# Fitting a minibinder to an anti-sigma factor antagonist

The target, an anti-sigma factor antagonist from a Planctomycetota bacterium: MAELFRTQPVEGSHERYELSLSGRIYADSAPALKEHLIGLADKGLKQLLVDGSELEQIDSSGLNVFVHLLKKIRPEGGKIVFYGLNDNIRRVFSITKLETVMGVEADRAAAAGSLGS

The starting design, a 92-residue minibinder: SDDDDDDDELRSRLDDLIDALKIVYEMNPDEEMADMIKILQELKDVIEELKKQGKSKEEIKEEIRKRMKKVKDYPSYEFVDVFVDLVLNEFQ

Predicted structure:
């Protein structure tokens, strides 16, 4: 059974995590993802690097997760940056204006660079 | 997997979309987004009324599409189909 999401701390950091997404993040999986990410924010997550290269689709429930995470971490300087998104999902981020409050980059190097050193 | 379960998902996705857009709006106010939030809130009321009338999931989806087409006739709302897809989970 394919794992829809997985998180790993970035080496030696309490504040930066990498989240890998795959498949479809819809209402059936969004609550578990939200609980997990909010829990990490409570423990000090401030920077989230999201690998969307295997993400096929995301609906409003999935988008809501990231918007709520951003709301929680942004006051402390937190950031969320996605990379590897397919064209359809990039259009969704553009039209919903999520790209104006979150980063969307082509690859991991660009995404990591946008978060800072 | 049946129509009743799918109806709960539709309401949940619409609620989640409205909530997400409100948060984005608070971070980066935009008149076009404010209009879309209002339209989606009105659509929520329509969906509840159609459910009271006993309309099927397909009938509700069709009414959503009809109402959103009227919005699309304005240049600033050309992207309305993407919002409908997010709520109906029907991506192109």
């Amino acid at each position: 059974m394919a794992e829809l999401f997985r998180t790993q701390p970035v080496e030696g950091s309490h504040e930066r995590y990498e989240l890998s997404l795959s498949g479809r993040i819809y209402a059936d999986s969004a609550p578990a993802l939200k609980e997990h990410l909010i829990g990490l924010a409570d423990k000090g997550l401030k920077q989230l690097l999201v690998d969307g290269s295997e993400l096929e689709q995301i609906d409003s429930s999935g988008l809501n997760v990231f918007v709520h995470l951003l709301k929680k971490i942004r006051p402390e300087g937190g950031k969320i940056v996605f990379y590897g998104l397919n064209d359809n999902i990039r259009r969704v981020f553009s039209i919903t204006k999520l790209e104006t409050v979150m980063g969307v980059e082509a690859d991991r190097a660009a995404a990591a660079g946008s978060l800072g050193s | 997997s049946d129509d009743d379960d799918d109806d709960d998902e539709l309401r949940s996705r619409l609620d989640d979309l409205i909530d997400a857009l409100k948060i984005v709006y608070e971070m980066n106010p935009d008149e076009e987004m404010a209009d879309m939030i209002k339209i989606l809130q009105e659509l929520k009321d329509v969906i509840e009324e159609l459910k009271k009338q006993g309309k099927s999931k397909e009938e509700i989806k069709e009414e959503i599409r009809k109402r959103m087409k009227k919005v699309k006739d304005y240049p600033s709302y050309e992207f309305v189909d993407v919002f409908v897809d997010l709520v109906l989970n029907e991506f192109q």

The target's site combined a helical stretch from Ser60 to Arg74, a largely hydrophobic patch including Val92, Ile95, Leu98 and Val101, and loops carrying Tyr26, Asp59 and Lys97. The binder met it with helices 1, 2 and 4 and nearby loops. Every structure here was generated by a model, and every binding effect was predicted from those structures rather than measured.

## Helix 1 and the binder's loops

The first mutant combined L17Q and D30N, and was predicted to bind far less tightly than the starting design. Leu17, in helix 1, had rested against the target's Ser60, while Asp30, in a loop, had only grazed the target's Lys97. The mutant could not be placed reliably on the target, so its contacts offered no explanation. Putting a polar side chain in place of leucine may have unsettled the helix's packing.

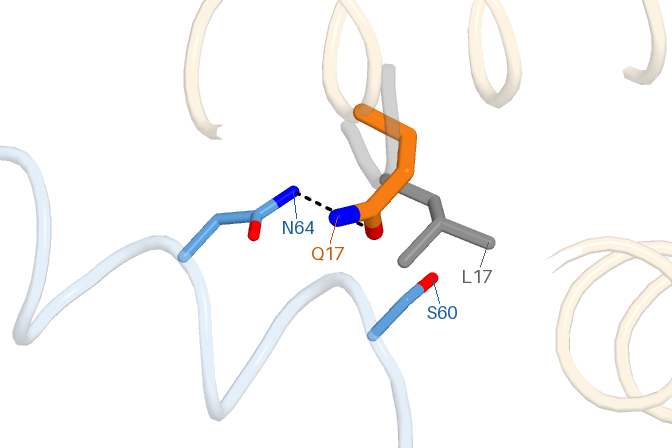
L17Q beside the target's Ser60 and Asn64, with the old side chain in gray, the new one in orange and target residues in blue. These views use one predicted model apiece and draw its polar contacts as dashes; a bond that most other predictions lack is treated as absent in the text.

The predicted effect of V24L with N89P was to strengthen binding. In helix 1, Val24 had touched the target's Val67, Lys97 and Val101; the longer leucine kept Val67 and reached hydrophobic Leu98. In the C-terminal loop, proline kept the asparagine's contact with the target's Tyr26 and added Asp59, perhaps also stiffening the loop. Either could have helped, and both were carried forward in the best design so far.

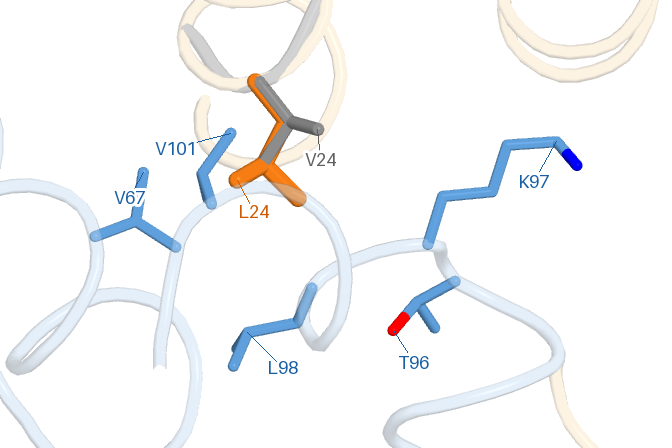
V24L among the target's Val67, Thr96, Lys97, Leu98 and Val101.

## Helix 4 and the patch around Ile95

Against the target, the mutant with E78W and D81W performed worse in the model than the best design so far. Both positions lay in helix 4. Trp78 touched the target's Arg91 and Ile95, as glutamate had, while Trp81 lost the aspartate's faint contact with Arg91. The binder's Val82 also lost Arg91. The large rings gained no new partners, and removing acidic side chains beside an arginine probably cost some attraction.

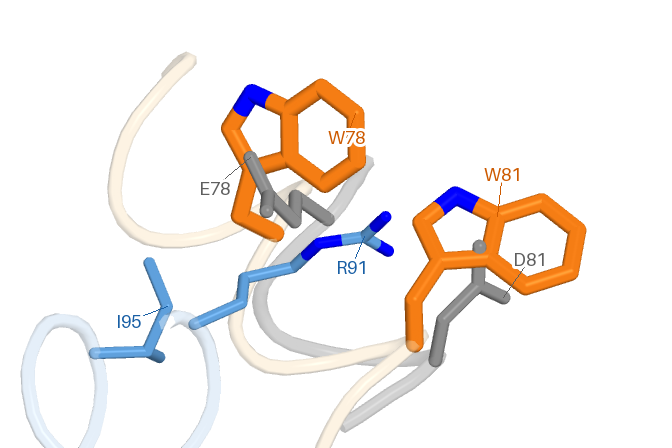
E78W and D81W near the target's Arg91 and Ile95.

Together, N28Y and L86Q were likely to be very detrimental to binding. In the loop after helix 1, tyrosine traded Asn28's hydrogen bond to the target's Thr100 for one to Arg74, and also touched Val101. In helix 4, Leu86 had nestled against the target's Asp59, Ser60 and Val92, with a hydrogen bond between its backbone and Ser60's. Glutamine lost that bond and made only faint contacts, suggesting a poor fit for a polar group.

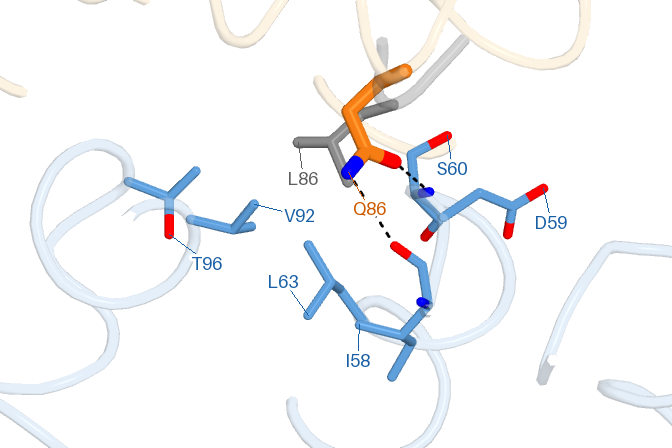
L86Q with the target's Ile58, Asp59, Ser60, Leu63, Val92 and Thr96.

Next came M36R with F79S, which sharply weakened predicted affinity. Met36 in helix 2 and Phe79 in helix 4 had only brushed the target's Ile95. Both replacements touched it more, and arginine hydrogen-bonded to its backbone. Elsewhere, though, the binder's Arg13 and Pro89 lost the target's Asp59, and its Ala20 lost Asn64. The original side chains may have supported the binder's own fold.

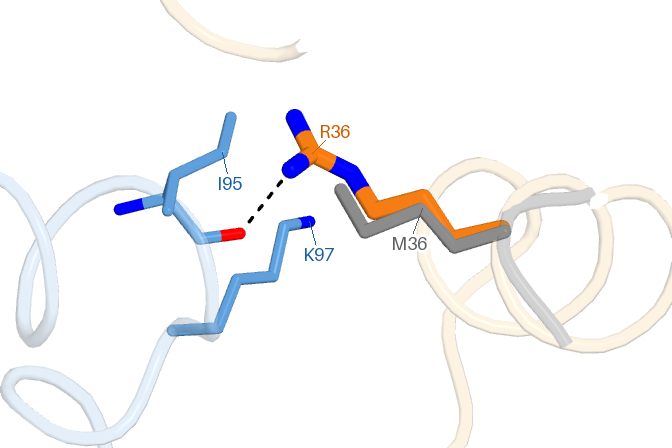
M36R near the target's Ile95 and Lys97.

## Along helix 1

The mutant pairing L24G with E32Q was expected to bind less tightly than the best design so far. Glycine, which has no side chain and tends to destabilize helices, scarcely reached the target's Val67 and Leu98, where leucine had fitted. In helix 2, Glu32's salt bridge to the target's Lys97 became a hydrogen bond from neutral glutamine. Either loss could account for the result.

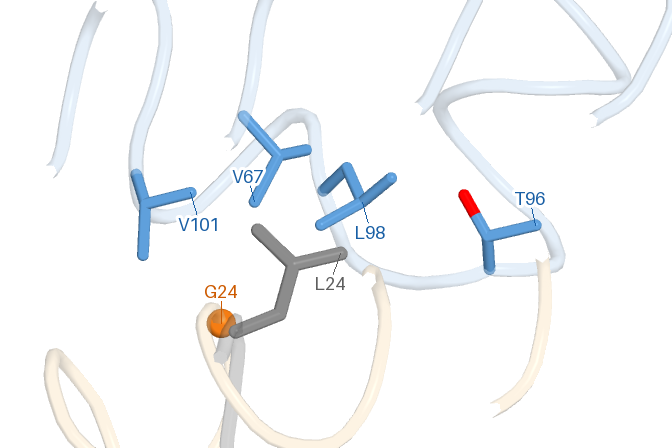
L24G facing the target's Val67, Thr96, Leu98 and Val101.

What R13K and E26K did in the model was weaken binding. Arg13, early in helix 1, had lain against the target's Asp59. Lysine formed a salt bridge there instead and kept the backbone hydrogen bond to the target's Ser60. The binder's position 26 had no lasting contact before or after. The contacts did not explain the drop, though a positive charge at 13 was apparently not enough.

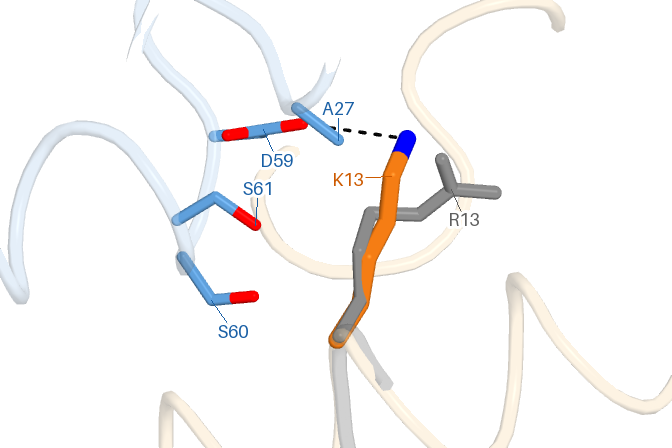
R13K with the target's Ala27, Asp59, Ser60 and Ser61.

The mutant carrying R13N and L21K had far worse predicted performance. The short Asn13 kept the backbone bond to the target's Ser60 but no longer reached Asp59. Lys21 touched the target's Thr96, as leucine had, and hydrogen-bonded to its backbone, but brought charge toward a hydrophobic patch, a plausible cost. The binder's Asn28 also lost its bond to the target's Thr100.

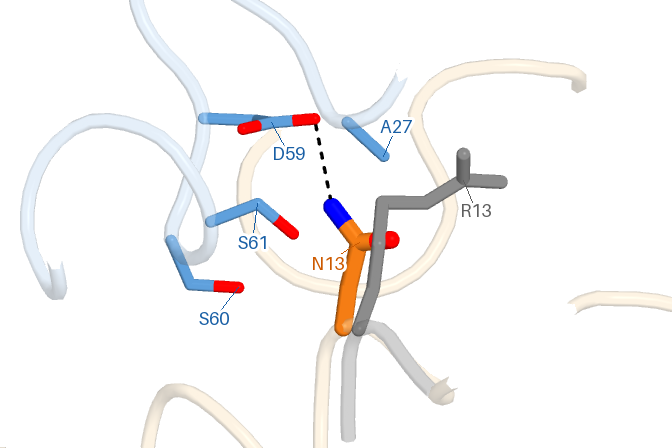
R13N with the target's Ala27, Asp59, Ser60 and Ser61.

## The C-terminal loop and the target's Tyr26

Relative to the best design so far, F83I with P89T was likely detrimental to binding. Phe83, in helix 4, had lightly touched the target's Ile95 and Thr96, and Pro89 had sat against its Tyr26 and Asp59. Neither replacement held a contact. Proline's ring may have kept the loop in a shape that threonine could not.

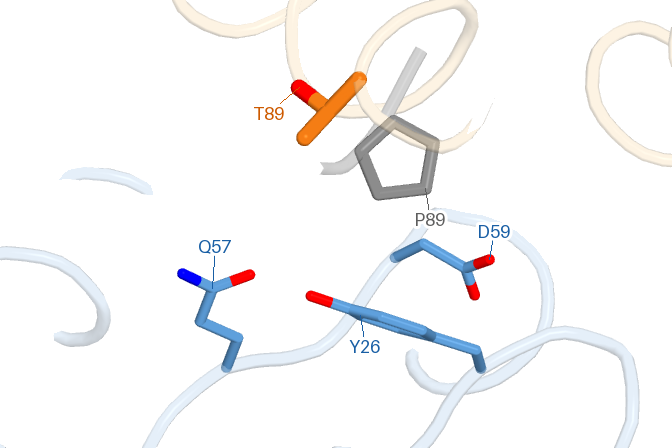
P89T near the target's Tyr26, Gln57 and Asp59.

At the same positions, F83V and P89E lowered predicted affinity. Again both new side chains lost touch with the target, and the binder's Ala20 and Val82 lost the target's Asn64 and Arg91, respectively. Valine left less bulk than phenylalanine, and glutamate may have been repelled by the target's Asp59.

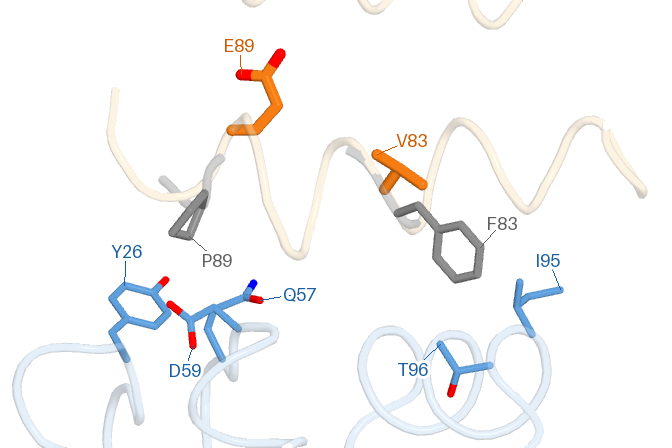
P89E and F83V with the target's Tyr26, Gln57, Asp59, Ile95 and Thr96.

With M27Y and P89V, the binder was expected to hold the target less tightly. At the end of helix 1, tyrosine kept methionine's contacts with the target's Leu70, Arg74 and Val101 but lost Lys71. Val89 only skimmed the target's Tyr26 and missed Asp59. That fitted a preference for proline, although each replacement had come with a second mutation.

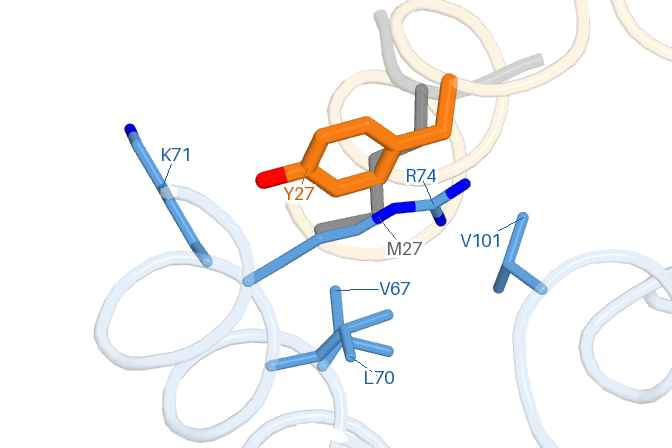
M27Y among the target's Val67, Leu70, Lys71, Arg74 and Val101.

## Position 27 and its neighbors

The computed effect of M27L with M36Q was stronger binding. Of Met27's partners on the target, leucine kept only Leu70. Gln36 brushed the target's Ile95, as methionine had, but no longer Lys97. The shrinking contacts did not explain the gain, though leucine suits a helix and has less flexibility to lose on binding. This mutant became the best design so far, with both mutations carried forward.

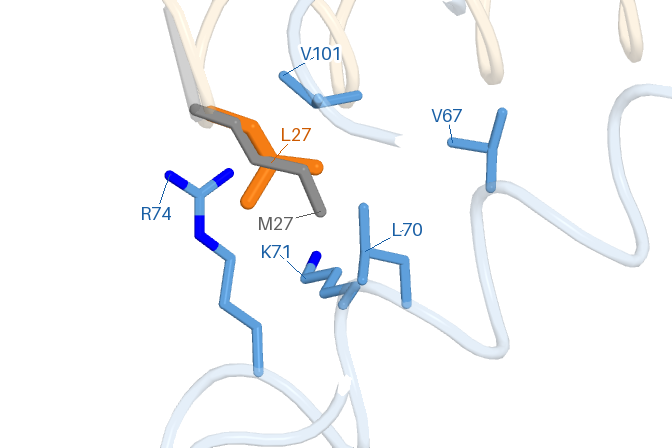
M27L among the target's Val67, Leu70, Lys71, Arg74 and Val101.

D16E with L27V performed far worse in the model than that new design. In helix 1, Glu16 reproduced aspartate's contacts and hydrogen bonds with the target's Ser61 and Asn64. Val27 touched the target's Arg74 and Val101 instead of Leu70. Meanwhile, the binder's Arg13 stopped leaning on the target's Asp59, and its Ala20 lost Asn64. The longer acid or the less helix-friendly valine may have shifted the helix.

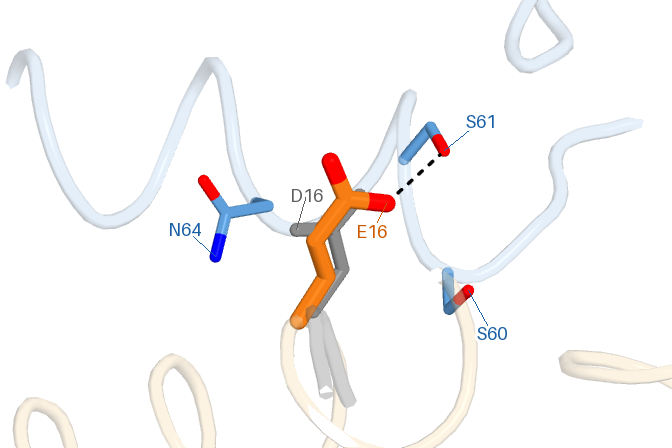
D16E beside the target's Ser60, Ser61 and Asn64.

The pair E26V and M33S was likely unfavorable for binding. The binder's Glu26 had just reached the target's Lys71, and valine did not. In helix 2, Met33 had lain against the target's Lys97, which the small serine hardly touched, and the binder's Asp30 lost Lys97 too. Leaving the lysine's long hydrocarbon stem less covered may have contributed.

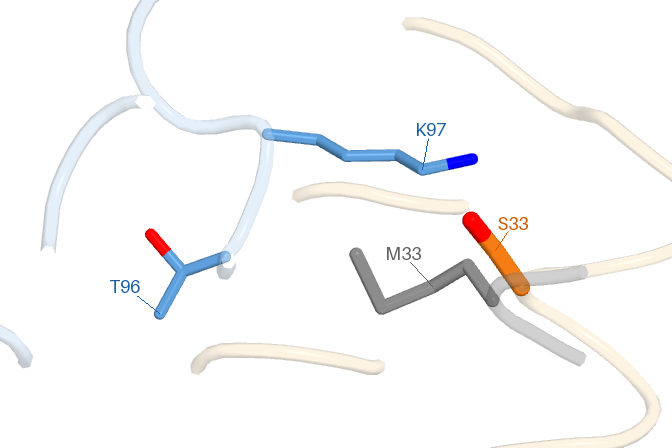
M33S near the target's Thr96 and Lys97.

## Around the target's Asp59 and Ser60

R13Q with F91L greatly reduced predicted affinity. In the best design so far, Arg13 formed a salt bridge with the target's Asp59, which glutamine replaced with a hydrogen bond. In the C-terminal loop, Phe91 had rested on the target's Tyr26. Leucine lost that contact, and the binder's Pro89 lost both Tyr26 and Asp59. A new salt bridge from the binder's Asp81 to the target's Arg91 apparently could not offset the lost charge pair and aromatic contact.

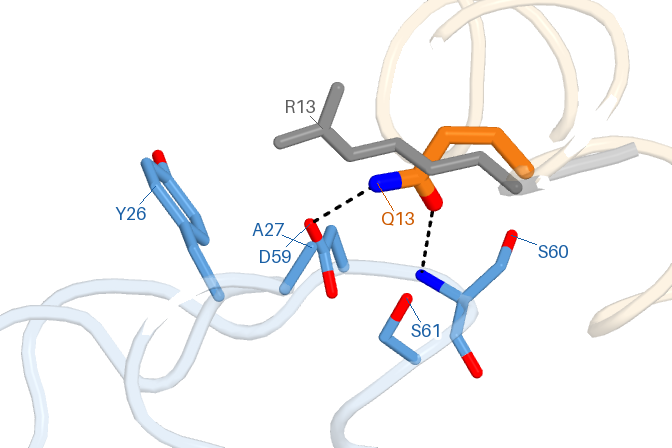
R13Q with the target's Tyr26, Ala27, Asp59, Ser60 and Ser61.

The mutant with F79K and L86F was predicted to bind much less tightly. Lys79 touched the target's Ile95 more than phenylalanine had. Phe86 added the target's Ile58 and Leu63 to leucine's partners but lost the backbone bond to Ser60. The binder's Arg13, Leu17 and Ala20 all lost packing contacts, so the larger ring may have wedged helix 1 away.

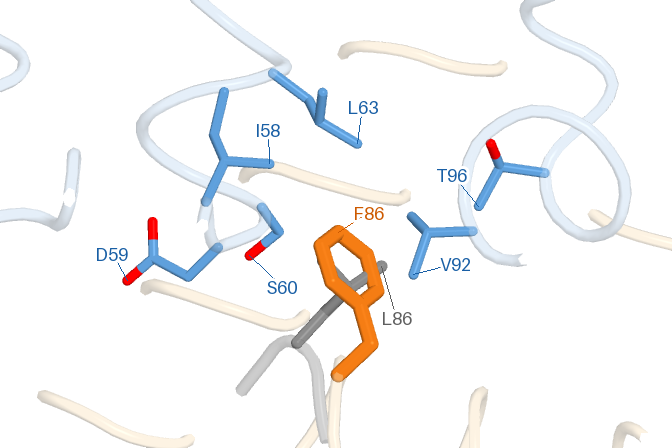
L86F with the target's Ile58, Asp59, Ser60, Leu63, Val92 and Thr96.

In the model, R13H and F79M weakened binding. Histidine, usually uncharged, hydrogen-bonded to the target's Asp59 in place of arginine's salt bridge. Met79 made fuller contact with the target's Ile95, while the binder's Ala20 lost Asn64. As with serine and lysine at 79, closer contact with Ile95 brought no net gain, perhaps because phenylalanine mattered within the binder.

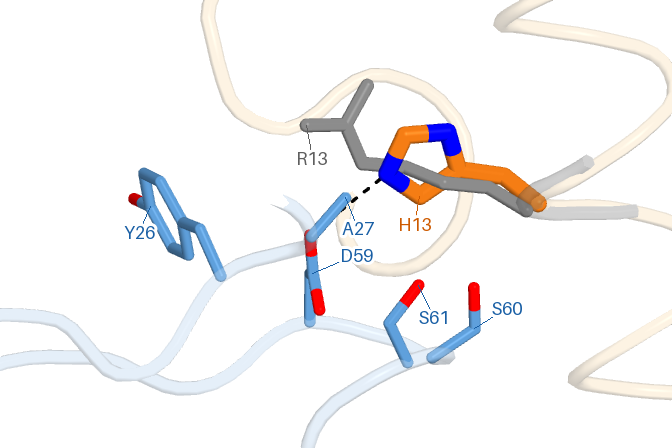
R13H with the target's Tyr26, Ala27, Asp59, Ser60 and Ser61.

Against the target, R13N with E90A had far worse computed performance than the best design so far. Asn13 gained a hydrogen bond to the target's Ser61 but lost Asp59 entirely. In the C-terminal loop, Glu90 had made a backbone hydrogen bond to the target's Tyr26, and alanine made no lasting contact. Together, those losses probably loosened this end of the interface.

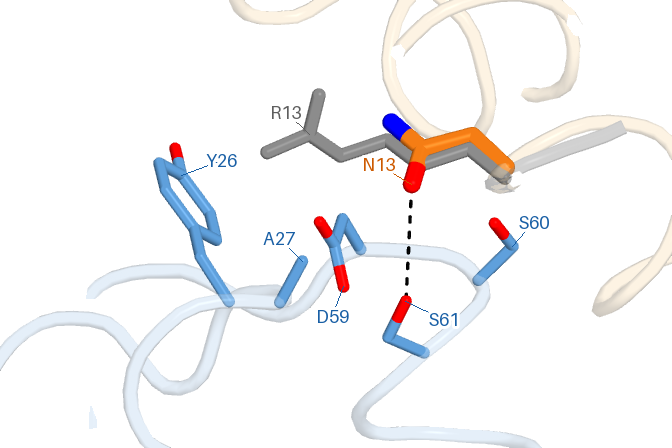
R13N with the target's Tyr26, Ala27, Asp59, Ser60 and Ser61.

## What this target wants from a binder

The best design overall carried V24L, M27L, M36Q and N89P. It had a confidently modelled interface and was predicted to bind far better than the starting design.

Its sequence: SDDDDDDDELRSRLDDLIDALKILYELNPDEEMADQIKILQELKDVIEELKKQGKSKEEIKEEIRKRMKKVKDYPSYEFVDVFVDLVLPEFQ

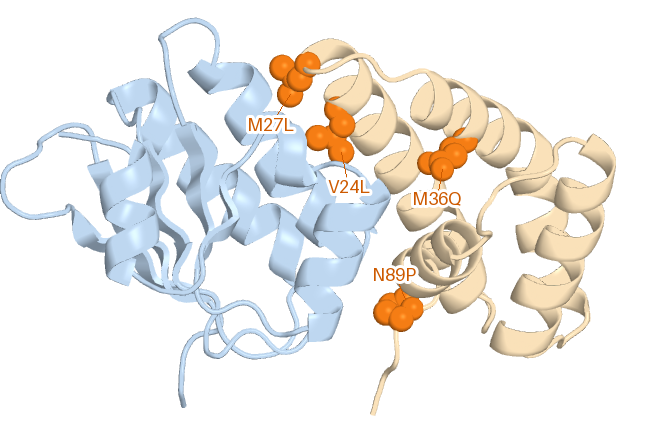
The final complex, with the target in pale blue, the binder in pale orange and side chains that differ from the start as orange spheres.

Mutations always came in pairs, so preferences at single positions remain inferences. The predictions favor medium-sized hydrophobic side chains across the interface: Leu24 against the target's Val67 and Leu98, Leu27 against Leu70, Leu86 between Ser60 and Val92, and Leu17 and Leu21 beside Ser60 and Thr96.

Around these, they favor complementary charges, with the binder's Arg13 facing Asp59, Glu32 facing Lys97 and Glu78 facing Arg91. The binder's Asp16, Asp19 and Asn28 supplied hydrogen bonds, and its Met33 covered Lys97. Against the target's Tyr26, the preferred loop had rigid Pro89, Glu90 and aromatic Phe91.

The predictions argue against polar replacements for those leucines, glycine at 24, extra bulk at 86, tryptophans at 78 and 81, and replacing Arg13, even with lysine. They also favor keeping Phe79 and Phe83, however lightly these touched the target. An added local contact was a poor guide to predicted binding, especially when helix 1 lost contacts elsewhere.